Q: What chemical problem does this site on the macro domain-containing protein from Kribbella pose?

A: A binder has to satisfy the backbone hydrogen-bonding groups of an exposed strand, cover nearby hydrophobic side chains, and accommodate polar and charged residues on the surrounding loops and helices. All structures and binding changes here are computed predictions, not measurements.

Q: The target sequence is: MPIIFQSPGTDLFHSGAQILVNPVNTRGVMGAGLARQFKRHYPGMFAAYRDRCRAGLVQIGAIDVHVIQDGLPSRVIIANFPTKEHWRHASQLQWIELGLVALRQMIIESHARSIAVPPLGCGLGGLDWDEVSSRIVQSMIPVAEIGIDVLLYPPAAP

The starting 88-residue minibinder is: MTEEEKKLYKKKLKEFKKNFKKALKENVPEDMIGDGVKIDDNEPFPFFMENSVSYRFKDKKTGKLLSFNVYFDKDLNVLDAKLFDEDE

Backbone model:
């Protein structure tokens, strides 16, 4: 299965993917952009993320994992992907690369068959989408090769 | 998945269900939630990672939307469990 770029501006929350990636900081704030949408959709996830940040458990290079169980048979896994240490600071491409290694492992170990990946570190984080998307594609090739659907969500057109 | 992986997944799923239901019973009044919890055997789960699970339901008595969070270590031990009003 290929790695599939979605049309810019399409809604990650309607992807149907089993894993949704959420770009976060390590300070326990989901105040703007996509992270604020995740907080609105999944208040329980935000509470867990904030508790774990307060305990020092959300770190660059690791994935903060939360499961949504709505009493229906289906589950959604939220992969909180730290792209910043503080919401006011810039991202670094190396942090994205480290997080992608951890994300790849998490995908495989969860036995998920699909994942939706947003821009990582590109908006307020300042990283260039062309560079970031190249790193996402490279890291996800082994995931796609074993038949897992990787859906990339580009930033909205300027 | 290999047959070995399927067997381990089923074992972990059984352990998860047991520990989750125990946490629910200890922390959520029975008249609030009832017996409607169902966990699908075929859905992915990050069993080998520390994680948290949010179970969302309506309080049978008040109709209020609640979230029950259970915090697991990588061995599926319950570290904590909390009930939230999702409007707060």
């Amino acid at each position: 299965m290929p790695i599939i770029f979605q049309s810019p501006g399409t809604d990650l929350f309607h992807s149907g993917a089993q894993i949704l990636v959420n770009p976060v900081n390590t300070r326990g704030v989901m105040g703007a952009g996509l992270a604020r949408q995740f907080k609105r959709h999944y208040p329980g996830m935000f509470a867990a993320y904030r508790d774990r940040c307060r305990a020092g458990l959300v770190q660059i290079g690791a994935i903060d994992v939360h499961v949504i169980q709505d009493g229906l048979p289906s589950r959604v896994i939220i992969a909180n992907f730290p792209t910043k240490e503080h919401w006011r600071h810039a991202s670094q491409l190396q942090w994205i690369e480290l997080g992608l290694v951890a994300l790849r492992q998490m995908i495989i170990e969860s036995h998920a068959r699909s994942i939706a990946v947003p821009p990582l570190g590109c908006g307020l984080g300042g990283l260039d989408w062309d560079e970031v998307s190249s790193r996402i594609v490279q890291s996800m090739i082994p995931v796609a090769e074993i038949g897992i659907d990787v859906l990339l969500y580009p930033p909205a057109a300027p | 998945m290999t047959e070995e992986e399927k067997k381990l997944y089923k074992k972990k799923l059984k352990e998860f269900k047991k520990n989750f239901k125990k946490a629910l019973k200890e922390n959520v009044p029975e008249d609030m939630i009832g017996d409607g919890v169902k966990i699908d055997d075929n859905e992915p789960f990050p069993f080998f990672m520390e994680n948290s699970v949010s179970y969302r339901f309506k309080d049978k008595k008040t109709g209020k939307l609640l979230s029950f969070n259970v915090y697991f270590d990588k061995d599926l031990n319950v570290l904590d469990a909390k009930l939230f009003d999702e409007d707060e």

What does the binder mutation pair Glu43→Gly + Phe45→Leu do?

A: Predicted affinity increases, and both mutations enter the working design. In this binder loop, Gly43 gives up glutamate's packing against target Pro73, Ser74 and Arg75 but keeps the backbone hydrogen bond to Arg75. Leu45 loses target Val67 while retaining Arg75 contact and a backbone bond with Ser110. Smaller side chains may help the loop settle, though neither mutation can be credited alone.

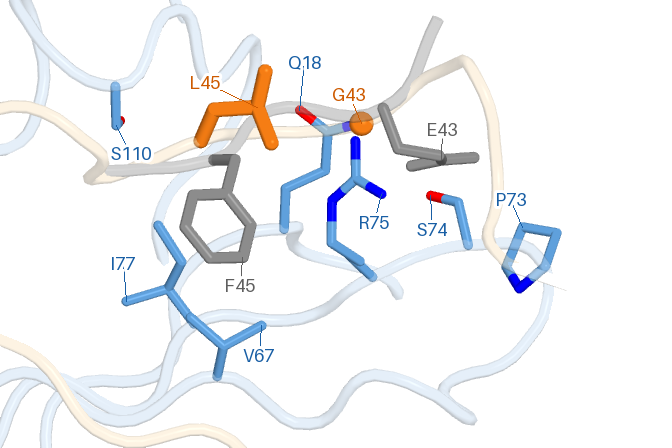
Glu43→Gly + Phe45→Leu near target Val67, Arg75 and Ser110, with old side chains gray, new ones orange and target residues blue. In every panel, a dashed line is a polar contact in that particular model; some don't hold up in repeat predictions, and the text doesn't count them.

Q: What about Glu88→Ala, at the binder's C-terminus?

A: It is predicted to be neutral and is not kept. Neither side chain makes lasting contact with the target.

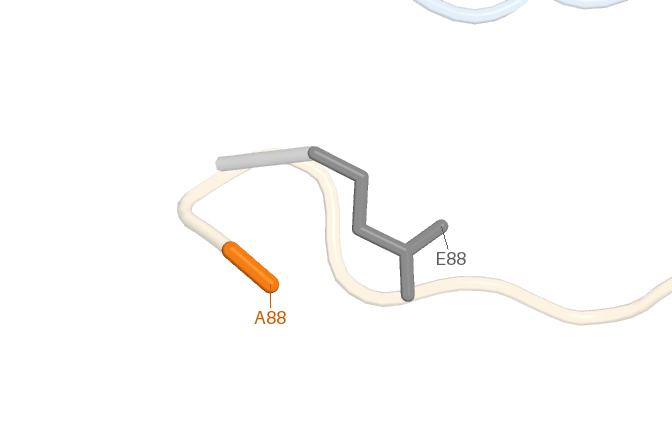
Glu88→Ala, with no target residue close enough to draw.

Q: And Pro44→Asn + Glu86→Met, both in loops?

A: Predicted affinity decreases sharply, so the pair is dropped. Asn44 hydrogen-bonds to target Arg75 but lacks proline's contacts with Gln18 and Ser110, and binder Leu45 loses its backbone bond to Ser110. Met86 touches target Pro43 as glutamate does, so the likelier cause is losing proline's rigid ring.

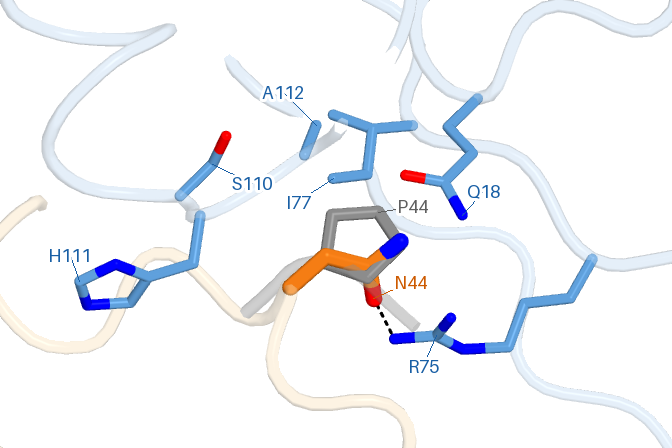
Pro44→Asn near target Gln18, Arg75, Ile77 and Ala112.

Q: How does Gly43→Phe + Asn51→Phe fare?

A: Expected affinity is about the same, and the working design stands. Phe43 trades a backbone bond to target Arg75 for packing against Gln18, Arg75, Val76 and Ile77. On the binder's first strand, Phe51 keeps target Val65 and adds Val67. The extra packing may merely offset lost loop hydrogen bonds.

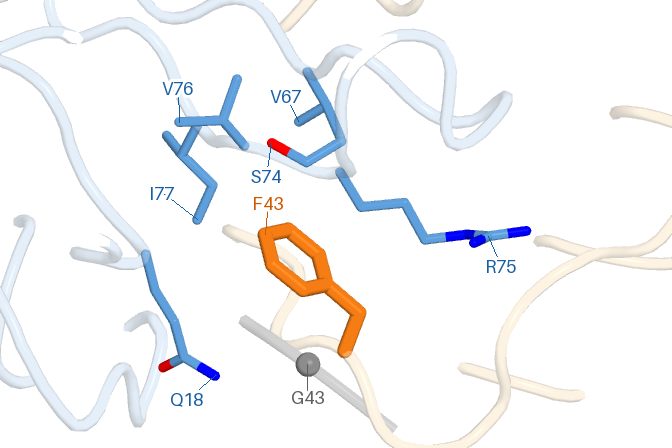
Gly43→Phe near target Gln18, Arg75, Val76 and Ile77.

Q: What follows from Met1→Leu + Lys82→Tyr?

A: This step is predicted to impair binding and is discarded. Leu1 preserves the N-terminal contact with target His111. On the third strand, Tyr82 replaces a salt bridge to target Asp51 with a hydrogen bond, so lost charge pairing is a plausible cost.

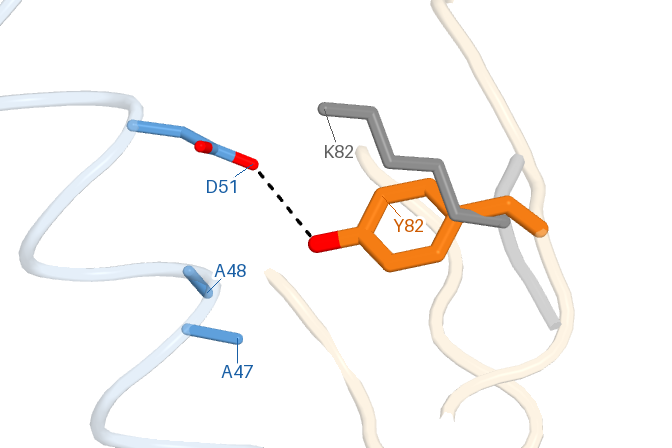
Lys82→Tyr near target Ala47, Ala48 and Asp51.

Q: What does Tyr55→Gln do on the first strand?

A: It is predicted to improve binding and joins the working design. Tyrosine rests against target Gln69 and Asp70; glutamine keeps the Asp70 contact and hydrogen-bonds to Gln69. The backbone of binder Lys38 also gains a bond to Gln69. A flexible amide seems to suit this polar target loop better than an aromatic ring.

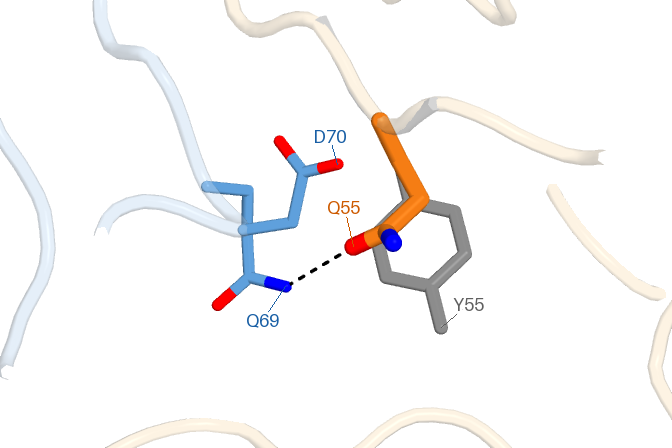
Tyr55→Gln beside target Gln69 and Asp70.

Q: And Met49→Phe + Ser54→Val?

A: The pair is expected to reduce affinity and is not kept. In the loop, Phe49 keeps target Met106 but leaves Val65 for Gln105 and Glu109. Val54 maintains strand pairing and adds contact with target Met45 and Ile68, yet loses serine's hydrogen bonding to His66. Either change could be responsible.

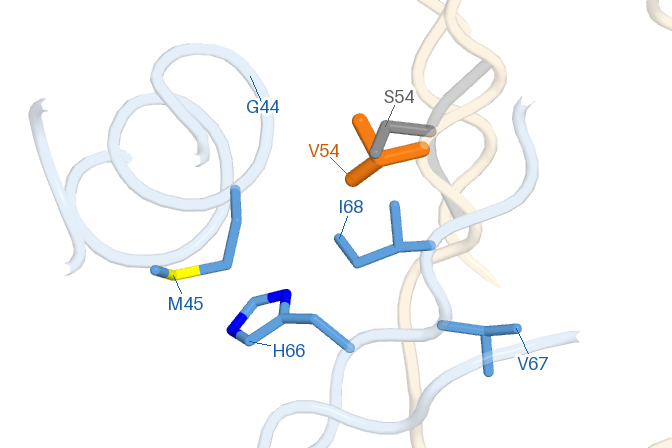
Ser54→Val near target Gly44, Met45, His66 and Ile68.

Q: What about Leu45→Thr + Phe84→Tyr?

A: Predicted affinity decreases, so the working design stays. Thr45 only grazes the target, losing leucine's packing against Arg75 and its backbone bond with Ser110. On the third strand, Tyr84 retains target Ala47 and adds a hydrogen bond to Asp51, which makes the loop mutation the stronger suspect.

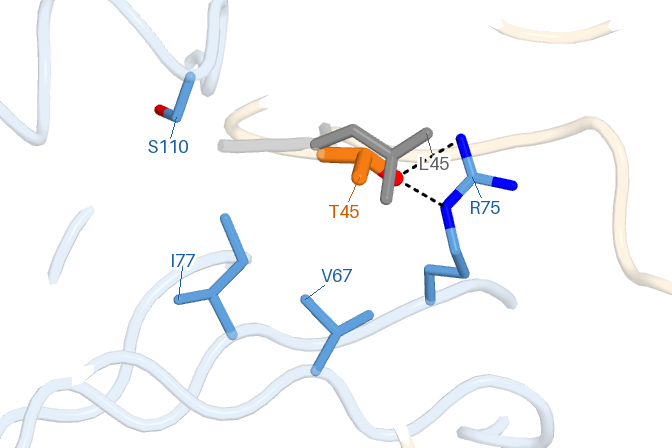
Leu45→Thr near target Arg75, Ile77 and Ser110.

Q: How does the loop pair Gly43→Asp + Glu50→Val do?

A: It is predicted to be deleterious and is dropped. Asp43 adds contacts with target Ser74 and Arg75, while binder position 50 only skims the target with either side chain. Elsewhere, binder Tyr9 loses its hydrogen bond to Arg75, and binder Pro46 loses target Val65. The loop may shift, but these mixed changes give no clear explanation.

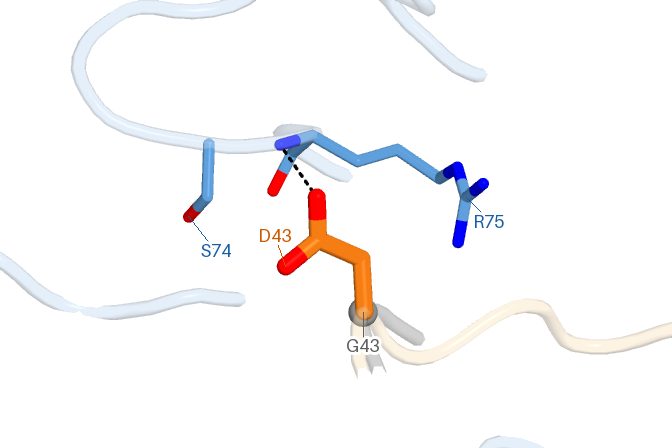
Gly43→Asp beside target Ser74 and Arg75.

Q: What does Phe84→Tyr do alone?

A: Predicted affinity is essentially unchanged, and phenylalanine stays. Both rings lie against target Ala47, and the added hydrogen bond to Asp51 brings no evident benefit. This points to Leu45→Thr as the cost in the earlier pair.

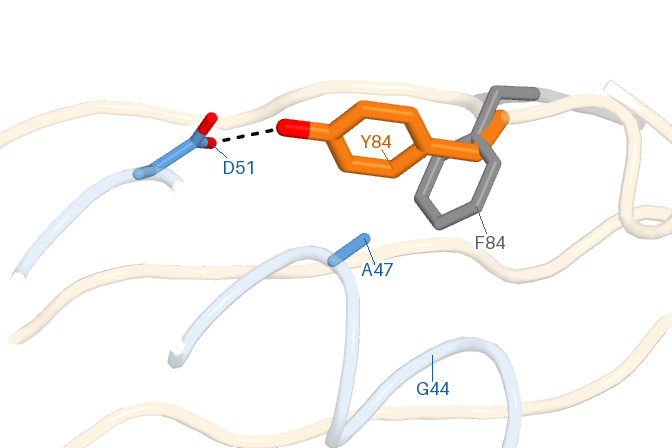
Phe84→Tyr near target Gly44, Ala47 and Asp51.

Q: And Gly43→Ser + Pro44→Arg?

A: This step is predicted to impair binding severely and is discarded. Ser43 touches target Arg75 without glycine's backbone bond. Arg44 lies against target His111 and Ala112, abandoning Gln18, Arg75 and Ile77, and binder Leu45 again loses its bond to Ser110. Both proline replacements appear to disturb the loop, although neither occurs alone.

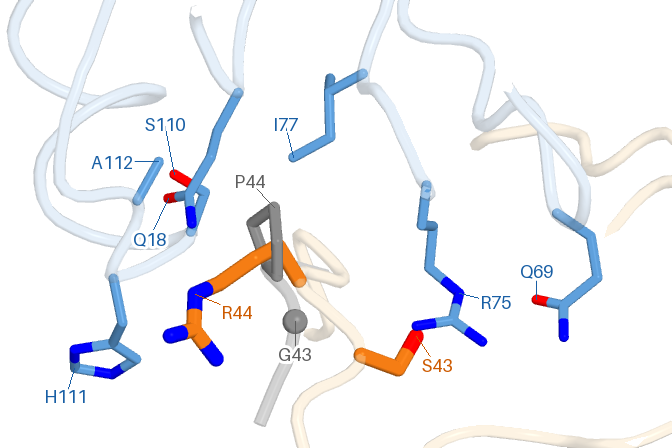
Gly43→Ser + Pro44→Arg near target Gln18, Arg75, His111 and Ala112.

Q: What happens with Asp40→Glu, earlier in that loop?

A: It is predicted to be neutral and is not adopted. The longer side chain touches target Ser74 instead of hydrogen-bonding to it, while the backbone bond to Arg75 persists.

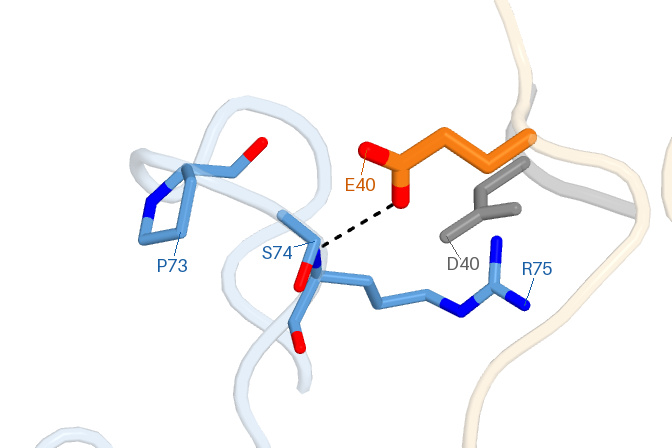
Asp40→Glu near target Pro73, Ser74 and Arg75.

Q: What about Leu45→His + Val53→His?

A: The pair is expected to reduce affinity greatly, so neither is kept. His45 retains leucine's contacts and adds target Val67; on the first strand, His53 keeps Val67 but loses target Gln69. Binder Tyr9 and Gly43 lose hydrogen bonds to target Arg75. Polar rings may fit poorly around Val67, but the contacts do not fully explain so large a drop.

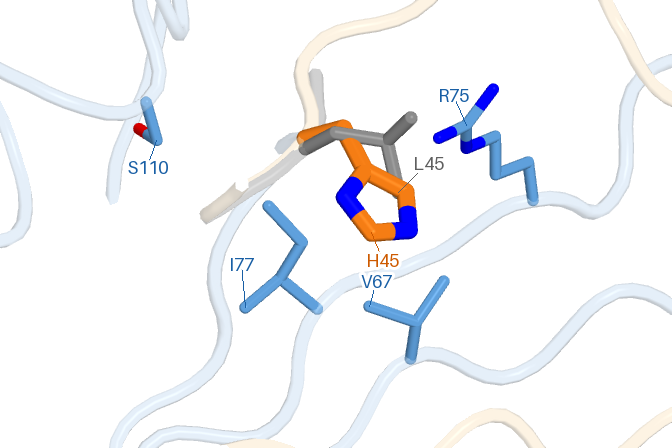
Leu45→His near target Val67, Arg75 and Ser110.

Q: How does Asn69→Gly fare on the second strand?

A: Predicted affinity decreases, and asparagine stays. It rests against target Gly44 and hydrogen-bonds to that residue's backbone, whereas glycine makes no stable contact. Removing the side chain probably leaves a gap and may loosen the strand.

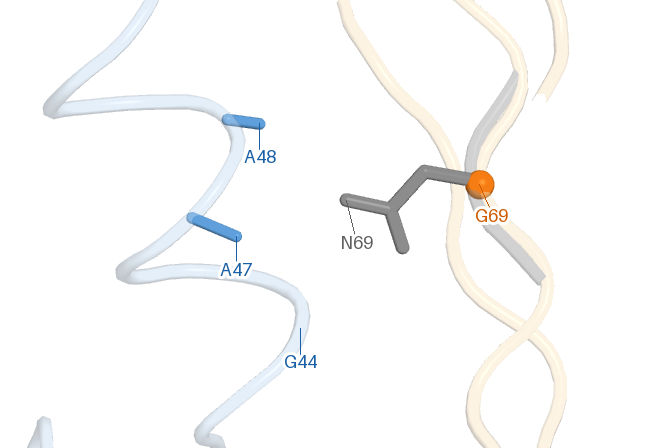
Asn69→Gly near target Gly44, Ala47 and Ala48.

Q: And Asp40→Glu + Lys82→Glu?

A: The combination is predicted to be deleterious and is dropped. Glu40 stays against target Ser74 and Arg75, while Glu82 replaces the salt bridge with a negative charge beside target Asp51. Since Asp40→Glu alone is neutral in the predictions, the charge reversal is the likely cause.

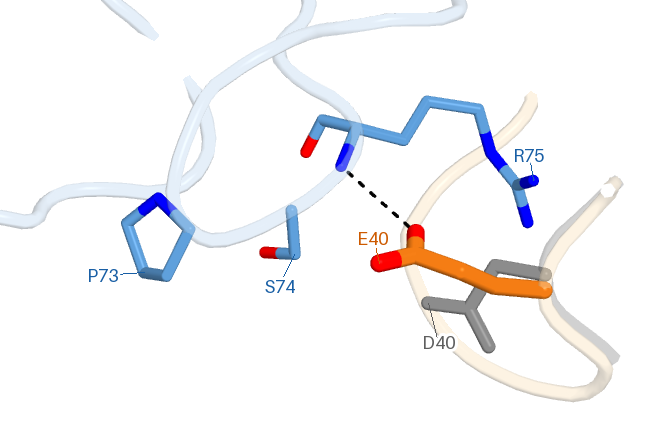
Asp40→Glu beside target Pro73, Ser74 and Arg75.

Q: What does Asn69→Val do?

A: Expected affinity holds about level, and the working design is unchanged. Valine loses the hydrogen bond to target Gly44 but still touches it, and binder Ser67 now bonds to that backbone. Compared with glycine, this suggests that filling the space matters more than which residue supplies the bond.

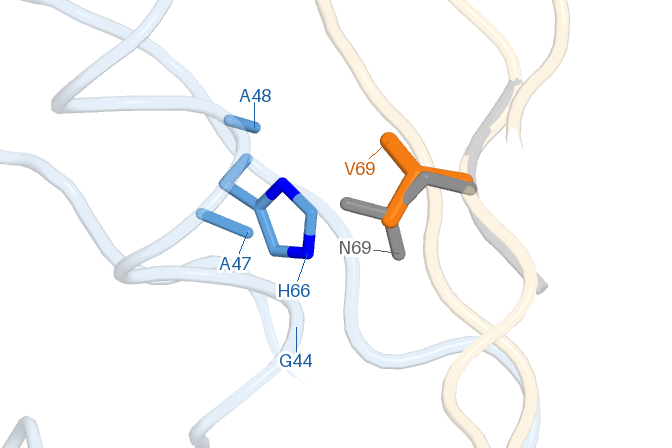
Asn69→Val near target Gly44, Ala48 and His66.

Q: What about Pro46→Lys in the loop?

A: Predicted affinity decreases steeply, so proline stays. Lysine forms a salt bridge with target Glu109 but leaves the hydrophobic patch of Val65, Val67 and Ile77. Binder Ser52 also loses its backbone pairing with Val65. The new charge pair apparently cannot repay those losses.

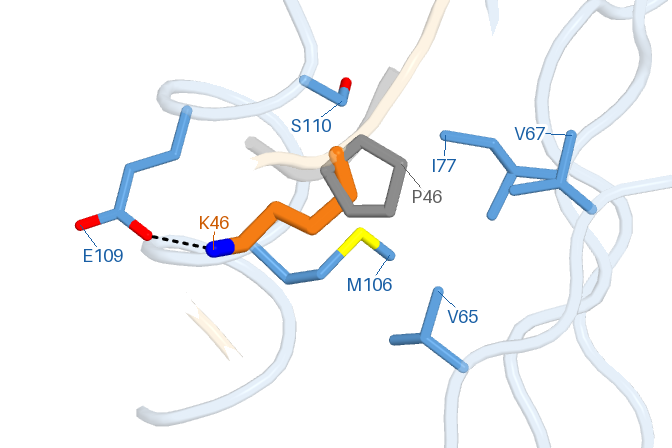
Pro46→Lys near target Val65, Val67, Ile77 and Glu109.

Q: And Ile39→Ser + Gln55→Phe?

A: This step is predicted to be strongly deleterious and is discarded. In the loop, Ser39 hydrogen-bonds to target Gln69, which isoleucine only brushes. Phe55 lies against target Gln69 and Asp70 without glutamine's hydrogen bond, and binder Lys38 loses its bond to Gln69. That fits a preference for an amide at position 55, though losing isoleucine's bulk may also contribute.

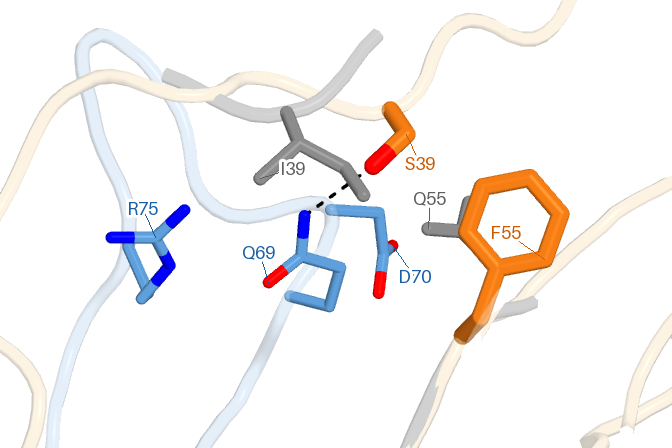
Ile39→Ser + Gln55→Phe near target Gln69, Asp70 and Arg75.

Q: Which design comes out best overall?

A: The one carrying Glu43→Gly + Phe45→Leu + Tyr55→Gln. It is predicted to bind far better than the start, and its interface is modelled with confidence.

Its sequence is: MTEEEKKLYKKKLKEFKKNFKKALKENVPEDMIGDGVKIDDNGPLPFFMENSVSQRFKDKKTGKLLSFNVYFDKDLNVLDAKLFDEDE

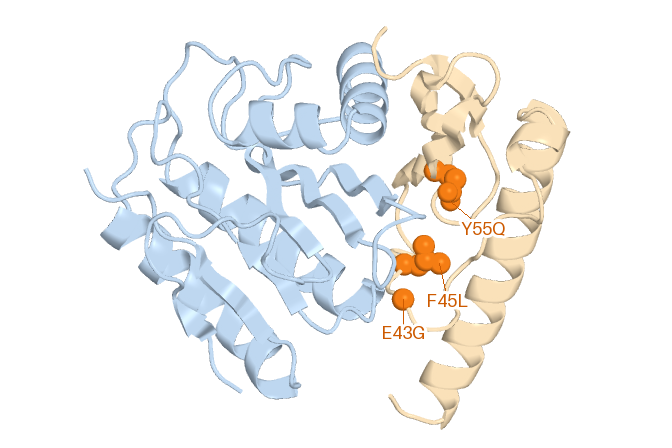
The final complex, with the target pale blue, the binder pale orange and side chains that differ from the start as orange spheres.

Q: What does this target want from a binder?

A: The predictions favor a strand that pairs with target Val65, Val67 and Gln69 through binder Ser52 and Ser54, whose small hydroxyl side chains also reach target His66. In the preceding loop, they favor Pro46 on the hydrophobic patch and, judging from paired mutations, Pro44 against target Gln18 and Ile77. Gly43 with Leu45 suits this loop, which makes backbone bonds to target Arg75 and Ser110.

Around that core, they favor an amide at binder position 55 for target Gln69, a positive charge at 82 for target Asp51, and a side chain such as asparagine or valine at 69 to cover target Gly44. They disfavor replacing either loop proline with the polar residues tried, threonine at 45, histidines at 45 and 53 together, an aromatic ring at 55, glycine at 69 and an acid at 82. An added hydrogen bond or salt bridge does not by itself raise predicted affinity, especially when it costs hydrophobic packing or backbone pairing.